# Fitting a nanobody to a DUF600 protein

A lone tryptophan sits in a loop at one edge of this binding site, beside a helix that mixes small hydrophobic side chains with polar and charged ones. The target is a DUF600 family protein from Bacillales, and the binder is a nanobody. Every structure and binding outcome here is computed, not measured.

Target: MFEKELNEIYVEIAQQANDMMPNDWNSFYLNGEVKDGEGGVFFFFNTKDNLDEFIYSHDIPEIYNVDEKKYNQENHKLFELIIKLQQKFIENGQEAWESLVMIVNEDRKLKIHFDYTKWSESKFGPSQRINFFEYKYLSREPRNEKEKEIFINMENYAGAKSE

Starting nanobody: QVQLQESGGGLVQAGGSLRLSCTTSGFTSSRSALSWFRQAPGEEREFVGAIHLLVDVTDYADSVKGRFTISRDNAKNTFYLQMNSLKTEDTAVYYCAKFNSIYPVDSADRADYWGQGTQVTVSS

Co-folded model of the target and the binder:
Amino acid sequence: MFEKELNEIYVEIAQQANDMMPNDWNSFYLNGEVKDGEGGVFFFFNTKDNLDEFIYSHDIPEIYNVDEKKYNQENHKLFELIIKLQQKFIENGQEAWESLVMIVNEDRKLKIHFDYTKWSESKFGPSQRINFFEYKYLSREPRNEKEKEIFINMENYAGAKSE
Amino acid sequence: QVQLQESGGGLVQAGGSLRLSCTTSGFTSSRSALSWFRQAPGEEREFVGAIHLLVDVTDYADSVKGRFTISRDNAKNTFYLQMNSLKTEDTAVYYCAKFNSIYPVDSADRADYWGQGTQVTVSS
Repeated sequence: MFEKELNEIYVEIAQQANDMMPNDWNSFYLNGEVKDGEGGVFFFFNTKDNLDEFIYSHDIPEIYNVDEKKYNQENHKLFELIIKLQQKFIENGQEAWESLVMIVNEDRKLKIHFDYTKWSESKFGPSQRINFFEYKYLSREPRNEKEKEIFINMENYAGAKSE
Repeated sequence: QVQLQESGGGLVQAGGSLRLSCTTSGFTSSRSALSWFRQAPGEEREFVGAIHLLVDVTDYADSVKGRFTISRDNAKNTFYLQMNSLKTEDTAVYYCAKFNSIYPVDSADRADYWGQGTQVTVSS
């Protein structure tokens, strides 16, 4: 059954993220992007000792002294699971989303959102999309008026497809 | 040492409700699941439902979907099977089982640890 197969992949993604974080992580917010087998994955997490600070996943090697090559291998495994998930939608005759957001809260409740916005065709680059993710999910405020304008434009771009 | 203990079984009338508990010790959340099985006299153990230990993702047998719900209380190291709209065919010994994997979690032959079981009897 399609739903059961999706749930199994959701658990695999969460388990892989768990293996990449310190044991005392509290919640995480994951973004995956896949277009034609290419893209990437990142996440932000906090720890039980510091609930107000979210750590960017690509900072894990520096913060926790993890070998960068090993981190990249683990992040690639995580990305392969994102590809596997998109392929399951395609195999089931569904329209392919270009990105997803997975949120696991402190109670281990999992939420997932699929986004069909054509970010790959937009003028907004990878760094802008990461900043927008922080703005949207992690209460990040724009650093200045230019960034505020960029976020408004990104909201409008997304709203034109989702409304 | 991984240990599982079911409780909460008993006699209940058809249409009634009952909540089973599975108290655990020695569990880790990494790549693990807790499943409920049941066994009626003369039959093999039948999958009832499962919950993953890292995240609250559940699966249920078709025969119990919509009537049974699995939940947990991490502070008490306890998993629950809430059984509603009980039928006489739900009469069985109910077992909780731990899997040291995230899938498959619905095959009794693949379970790594078992509880002792608790009897549920549904009278007409």

Numbering runs sequentially along each chain, not by an antibody scheme. Each trial modifies the running best, initially the starting nanobody, and only predicted improvements carry forward.

## CDR2 against the helix and strands

Nanobody Leu54 rests against target Ala14, Gln15 and Asn18. Which way does predicted affinity move with L54Y? Sharply downward. No reliable binding arrangement emerges, perhaps because the ring is too bulky for this spot.

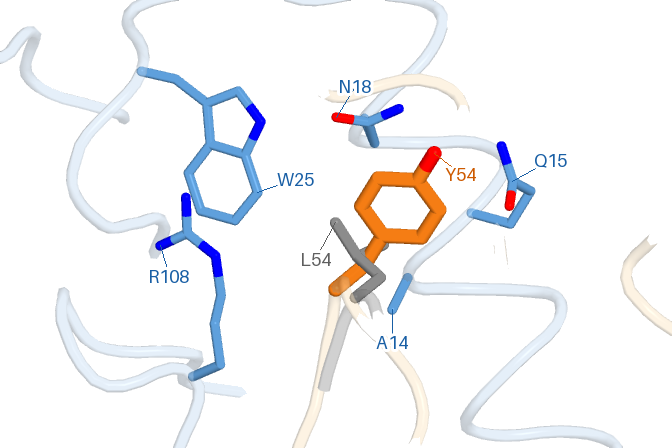
L54Y, with the old side chain gray, the new one orange, and target Ala14, Gln15, Asn18, Trp25 and Arg108 blue. The close-ups each come from a single predicted structure, whose polar contacts are dashed; some don't hold up in repeat predictions, and the text doesn't count them.

Next door, Val55 nestles among target Ala14, Val104 and Leu110. How does V55G alter the modelled interaction? It greatly diminishes it, leaving the nanobody's placement uncertain. Glycine probably empties a hydrophobic space and loosens the loop.

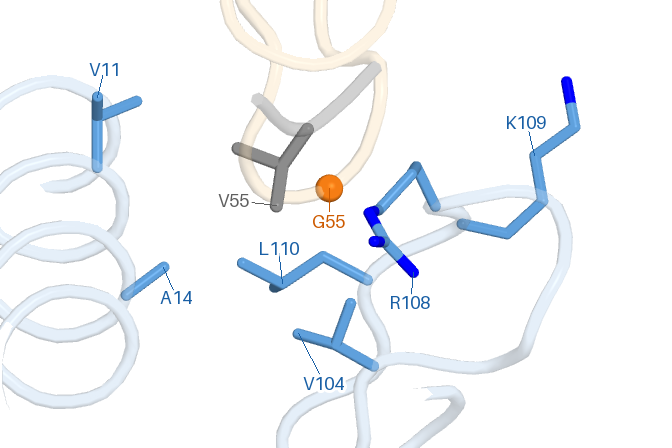
V55G overlaid on the earlier pose, near target Ala14, Val104 and Leu110.

Nanobody Val57 touches target Asn7 and Val11. Does V57H weaken predicted binding? Yes, severely. Histidine keeps both partners, but nanobody Val55 trades target Ala14 and Leu110 for Val11, suggesting that the polar ring disturbs nearby packing.

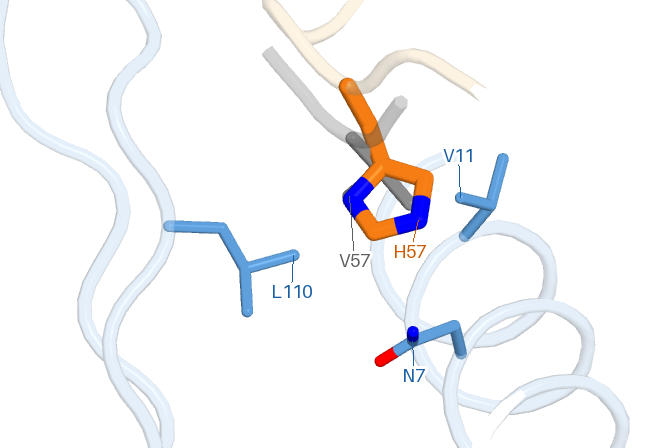
V57H beside target Asn7, Val11 and Leu110.

Nanobody Ser30 only grazes target Gln15, while Val55 has its three hydrophobic partners. Is S30N with V55G predicted to bind worse than the running best? Yes, far worse, with no dependable pose. V55G did similar harm alone, so this says little about Asn30.

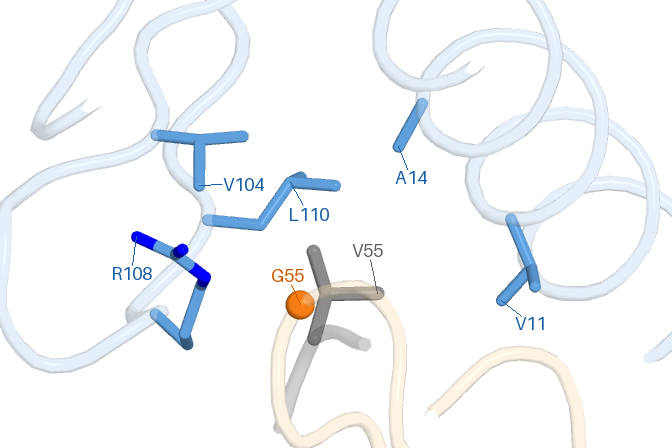
V55G from the paired replacement, overlaid on the earlier pose near target Ala14, Val104 and Leu110.

## The salt bridges and their neighbors

In CDR1, Arg31 leans on target Gln15 and forms a salt bridge with Asp19. Is R31Q a gain, a loss or a wash? A large predicted loss. Glutamine makes no lasting target contact, plausibly because it lacks arginine's reach and positive charge.

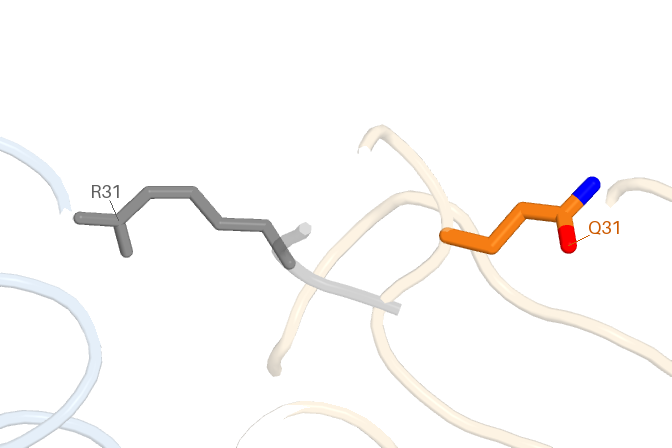
R31Q, with the old binder overlaid on the new pose and no target residue near enough to draw.

Back at nanobody Val57, beside target Asn7 and Val11, where does V57L send computed affinity? Downward. Leucine retains only Val11, and nanobody Val55 loses target Ala14. Moving the side chain's branch one carbon outward may spoil the fit.

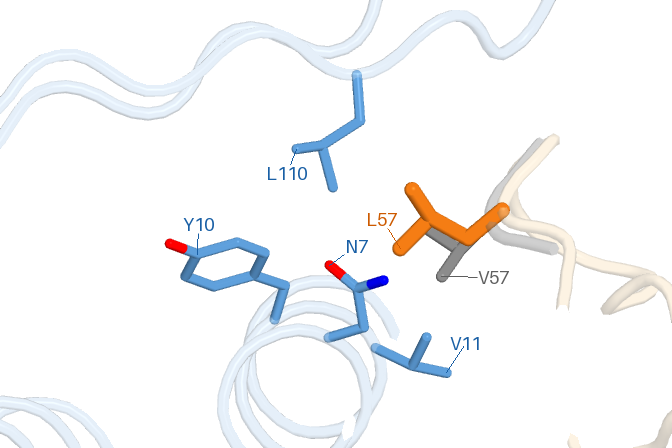
V57L with target Asn7, Tyr10, Val11 and Leu110.

Nanobody Asp56 lies against target Lys109, pairing with its charge, and makes a backbone-to-backbone hydrogen bond with Arg108. What happens when D56N joins R31N, which replaces the partner of target Asp19? The predicted interaction is much diminished, and the pose becomes doubtful. Removing two salt bridges could explain this, though neither replacement's share is isolated.

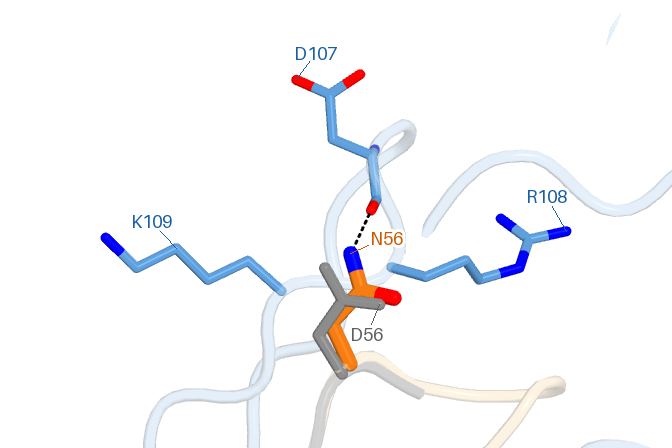
D56N near target Asp107, Arg108 and Lys109.

## CDR3 and the length of the helix

In CDR3, Tyr103 lies against target Glu8. Does Y103F weaken binding? No, predicted binding looks unaffected. Phenylalanine touches target Glu8, Val11 and Glu12, so the hydroxyl seems dispensable, but the added contacts bring no clear benefit. The running best keeps tyrosine.

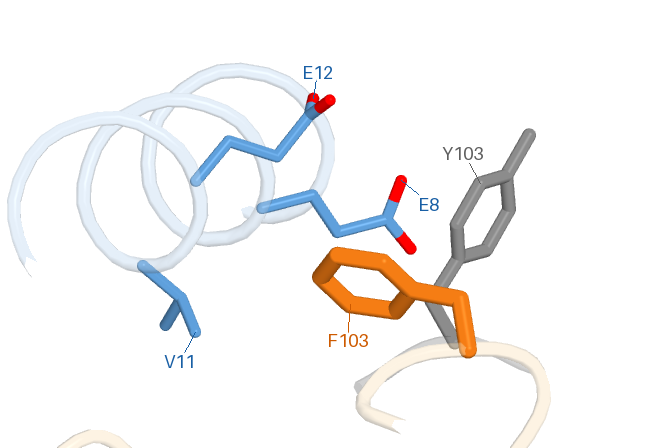
Y103F alongside target Glu8, Val11 and Glu12.

L54F replaces the nanobody leucine that meets target Ala14, Gln15 and Asn18. Is this variant expected to bind worse than the running best? Yes, much worse, and it cannot be placed with confidence. Since tyrosine behaved similarly, the ring itself is the likely problem.

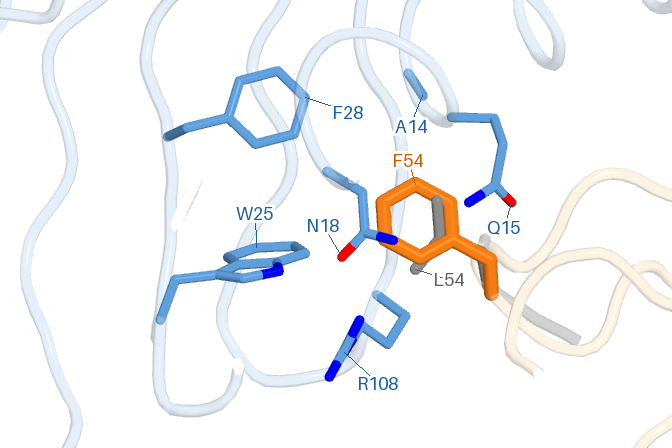
L54F among target Ala14, Gln15, Asn18, Trp25 and Phe28.

R31T changes the nanobody's link to target Gln15 and Asp19, while V57N changes its contact with Asn7 and Val11. Together, are they a gain, a loss or a wash? A heavy computed loss, without a trustworthy pose. Lost charge and lost hydrophobic surface may both contribute.

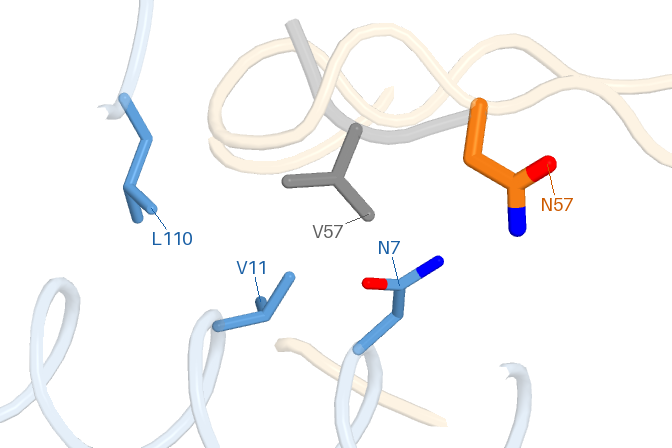
V57N near target Asn7, Val11 and Leu110.

## The backbone at target Arg108

Nanobody Ser29 has no consistent target contact, whereas Asp56 engages target Arg108 and Lys109. Which way does modelled affinity go with S29F plus D56T? Steeply down. Phe29 finds no stable partner. Thr56 keeps the backbone bond and adds another hydrogen bond to Arg108's backbone, but gives up Lys109. These contacts don't reveal which replacement does the damage.

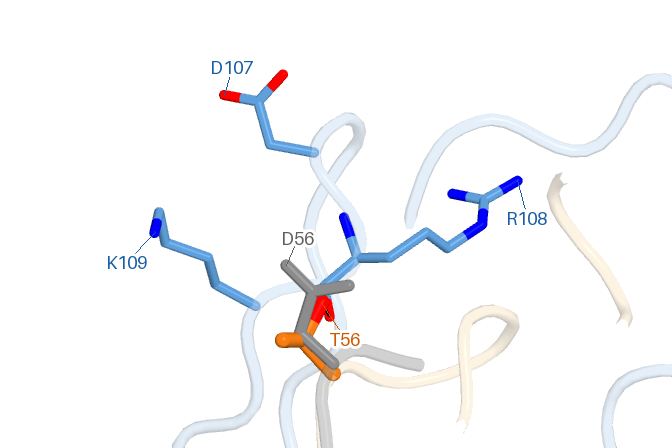
D56T beside target Asp107, Arg108 and Lys109.

D56S changes that same partner of Arg108 and Lys109, this time with Y103F at the contact with target Glu8. How does the pair alter the predicted interaction? It enhances it, and both replacements enter the running best.

Ser56 bonds to Arg108 as threonine did, also losing Lys109, while Phe103 touches Glu8 and Glu12. Nanobody Arg31 gains a backbone hydrogen bond to target Gln15, Val55 picks up target Val11, and Leu54 leaves target Ala14. Y103F alone was neutral, which points toward serine or the combination. A small side chain may let the loop settle differently.

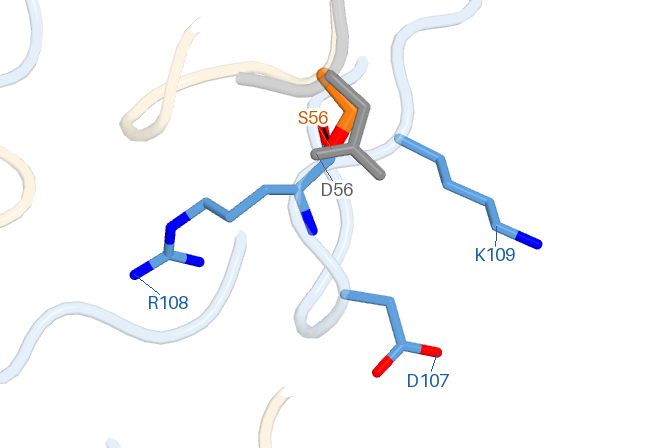
D56S beside target Asp107, Arg108 and Lys109.

## CDR2 along the helix face

Nanobody Asp59 sits against target Lys4 and forms a salt bridge with it. Does D59E weaken computed binding? Yes, it does. The bridge survives, but the close packing goes, and nanobody Phe103 loses target Glu12. With charge unchanged, the extra length is the likely cause.

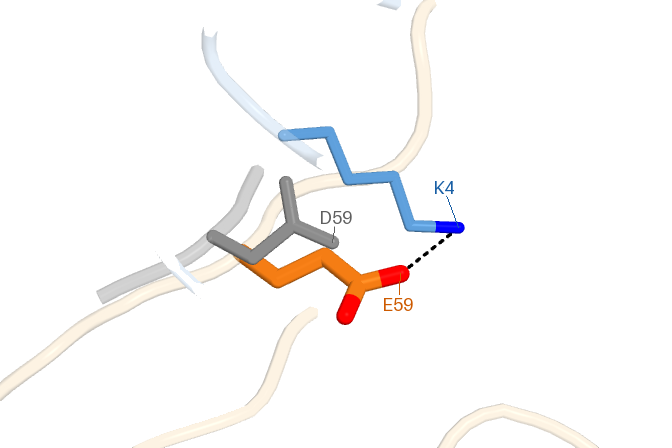
D59E with target Lys4.

Nanobody Leu53 just brushes target Arg108, and Leu54 now contacts Gln15 and Asn18. Is L53Q with L54Y a worse binder than the running best? Yes, far worse in the prediction, with no convincing arrangement. This fits the earlier trouble with rings at position 54, although Gln53's effect remains unknown.

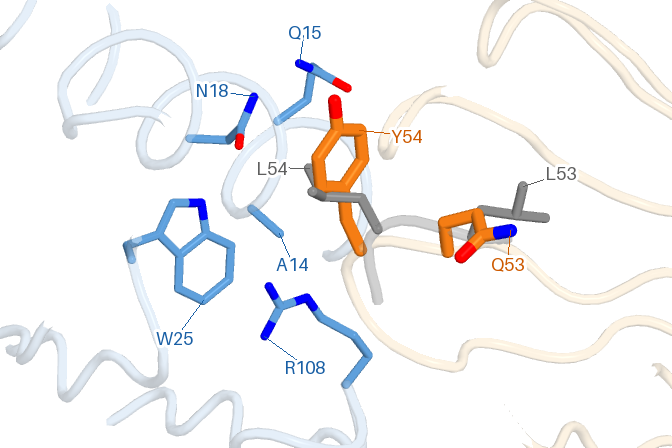
L53Q and L54Y overlaid on the earlier pose, near target Gln15, Asn18, Trp25 and Arg108.

Nanobody Val57 still meets target Asn7 and Val11. Is V57I a gain, a loss or a wash? A predicted gain, and it carries forward. Isoleucine keeps both partners and reaches target Tyr10 and Leu110, though nanobody Val55 slips off Val104. Unlike leucine, it preserves valine's branch near the backbone, probably retaining the fit while filling more space.

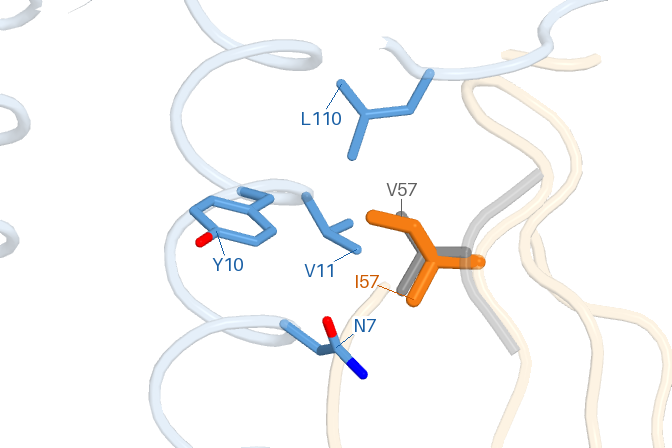
V57I with target Asn7, Tyr10, Val11 and Leu110.

With nanobody Leu54 against target Gln15 and Asn18, where does L54I take expected affinity? Upward, so it joins the running best. Ile54 contacts target Ala14, Asn18 and the tryptophan, Trp25. Nanobody Ser30 gains a hydrogen bond to Asn18, while nanobody Asp106 loses its salt bridge to target Lys4. Leucine and isoleucine are the same size, so shape probably makes the difference.

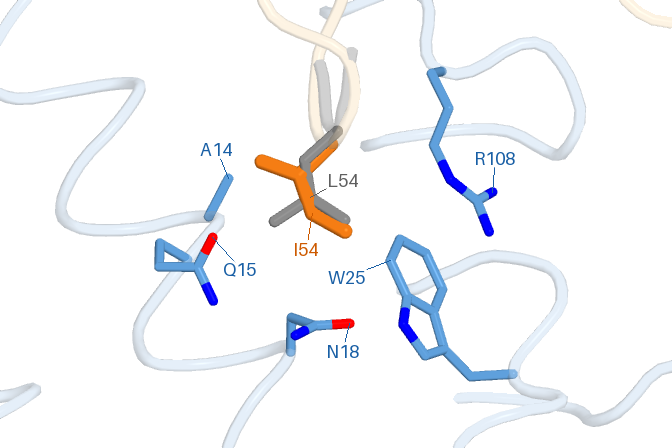
L54I among target Ala14, Gln15, Asn18, Trp25 and Arg108.

## The whole interface

The best design overall carries L54I, D56S, V57I and Y103F. It is predicted to bind far better than the start, with a confidently modelled interface.

Final nanobody: QVQLQESGGGLVQAGGSLRLSCTTSGFTSSRSALSWFRQAPGEEREFVGAIHLIVSITDYADSVKGRFTISRDNAKNTFYLQMNSLKTEDTAVYYCAKFNSIFPVDSADRADYWGQGTQVTVSS

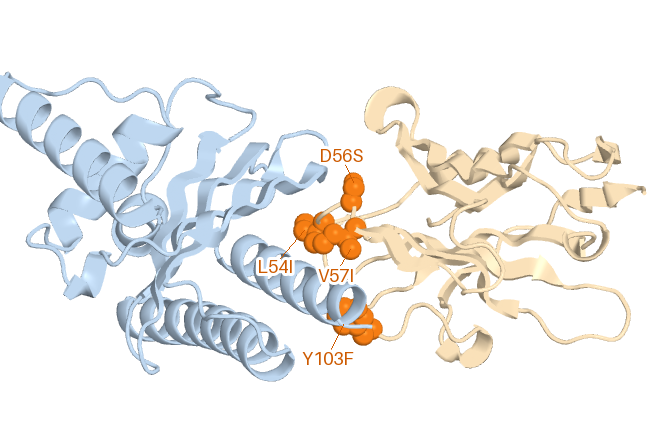
The final complex, with the target pale blue, the nanobody pale orange and its changed side chains as orange spheres.

The predictions favor a branched, aliphatic core in CDR2. Nanobody Ile54 reaches target Trp25, Val55 sits among Val11, Ala14, Val104 and Leu110, and Ile57 spans Asn7, Tyr10, Val11 and Leu110. Nanobody His52, Ile102 and Phe103 also surround target Val11, with tyrosine and phenylalanine comparable at 103 when tested alone.

Around that core, they favor polar side chains of suitable length: arginine at 31 for target Asp19, and aspartate over glutamate at 59 for target Lys4. Serine at 56 suits the Arg108 backbone, at least alongside Phe103, so the Lys109 salt bridge appears expendable. They argue against aromatic rings at 54, glycine at 55, histidine or leucine at 57, and shorter, neutral replacements for Arg31.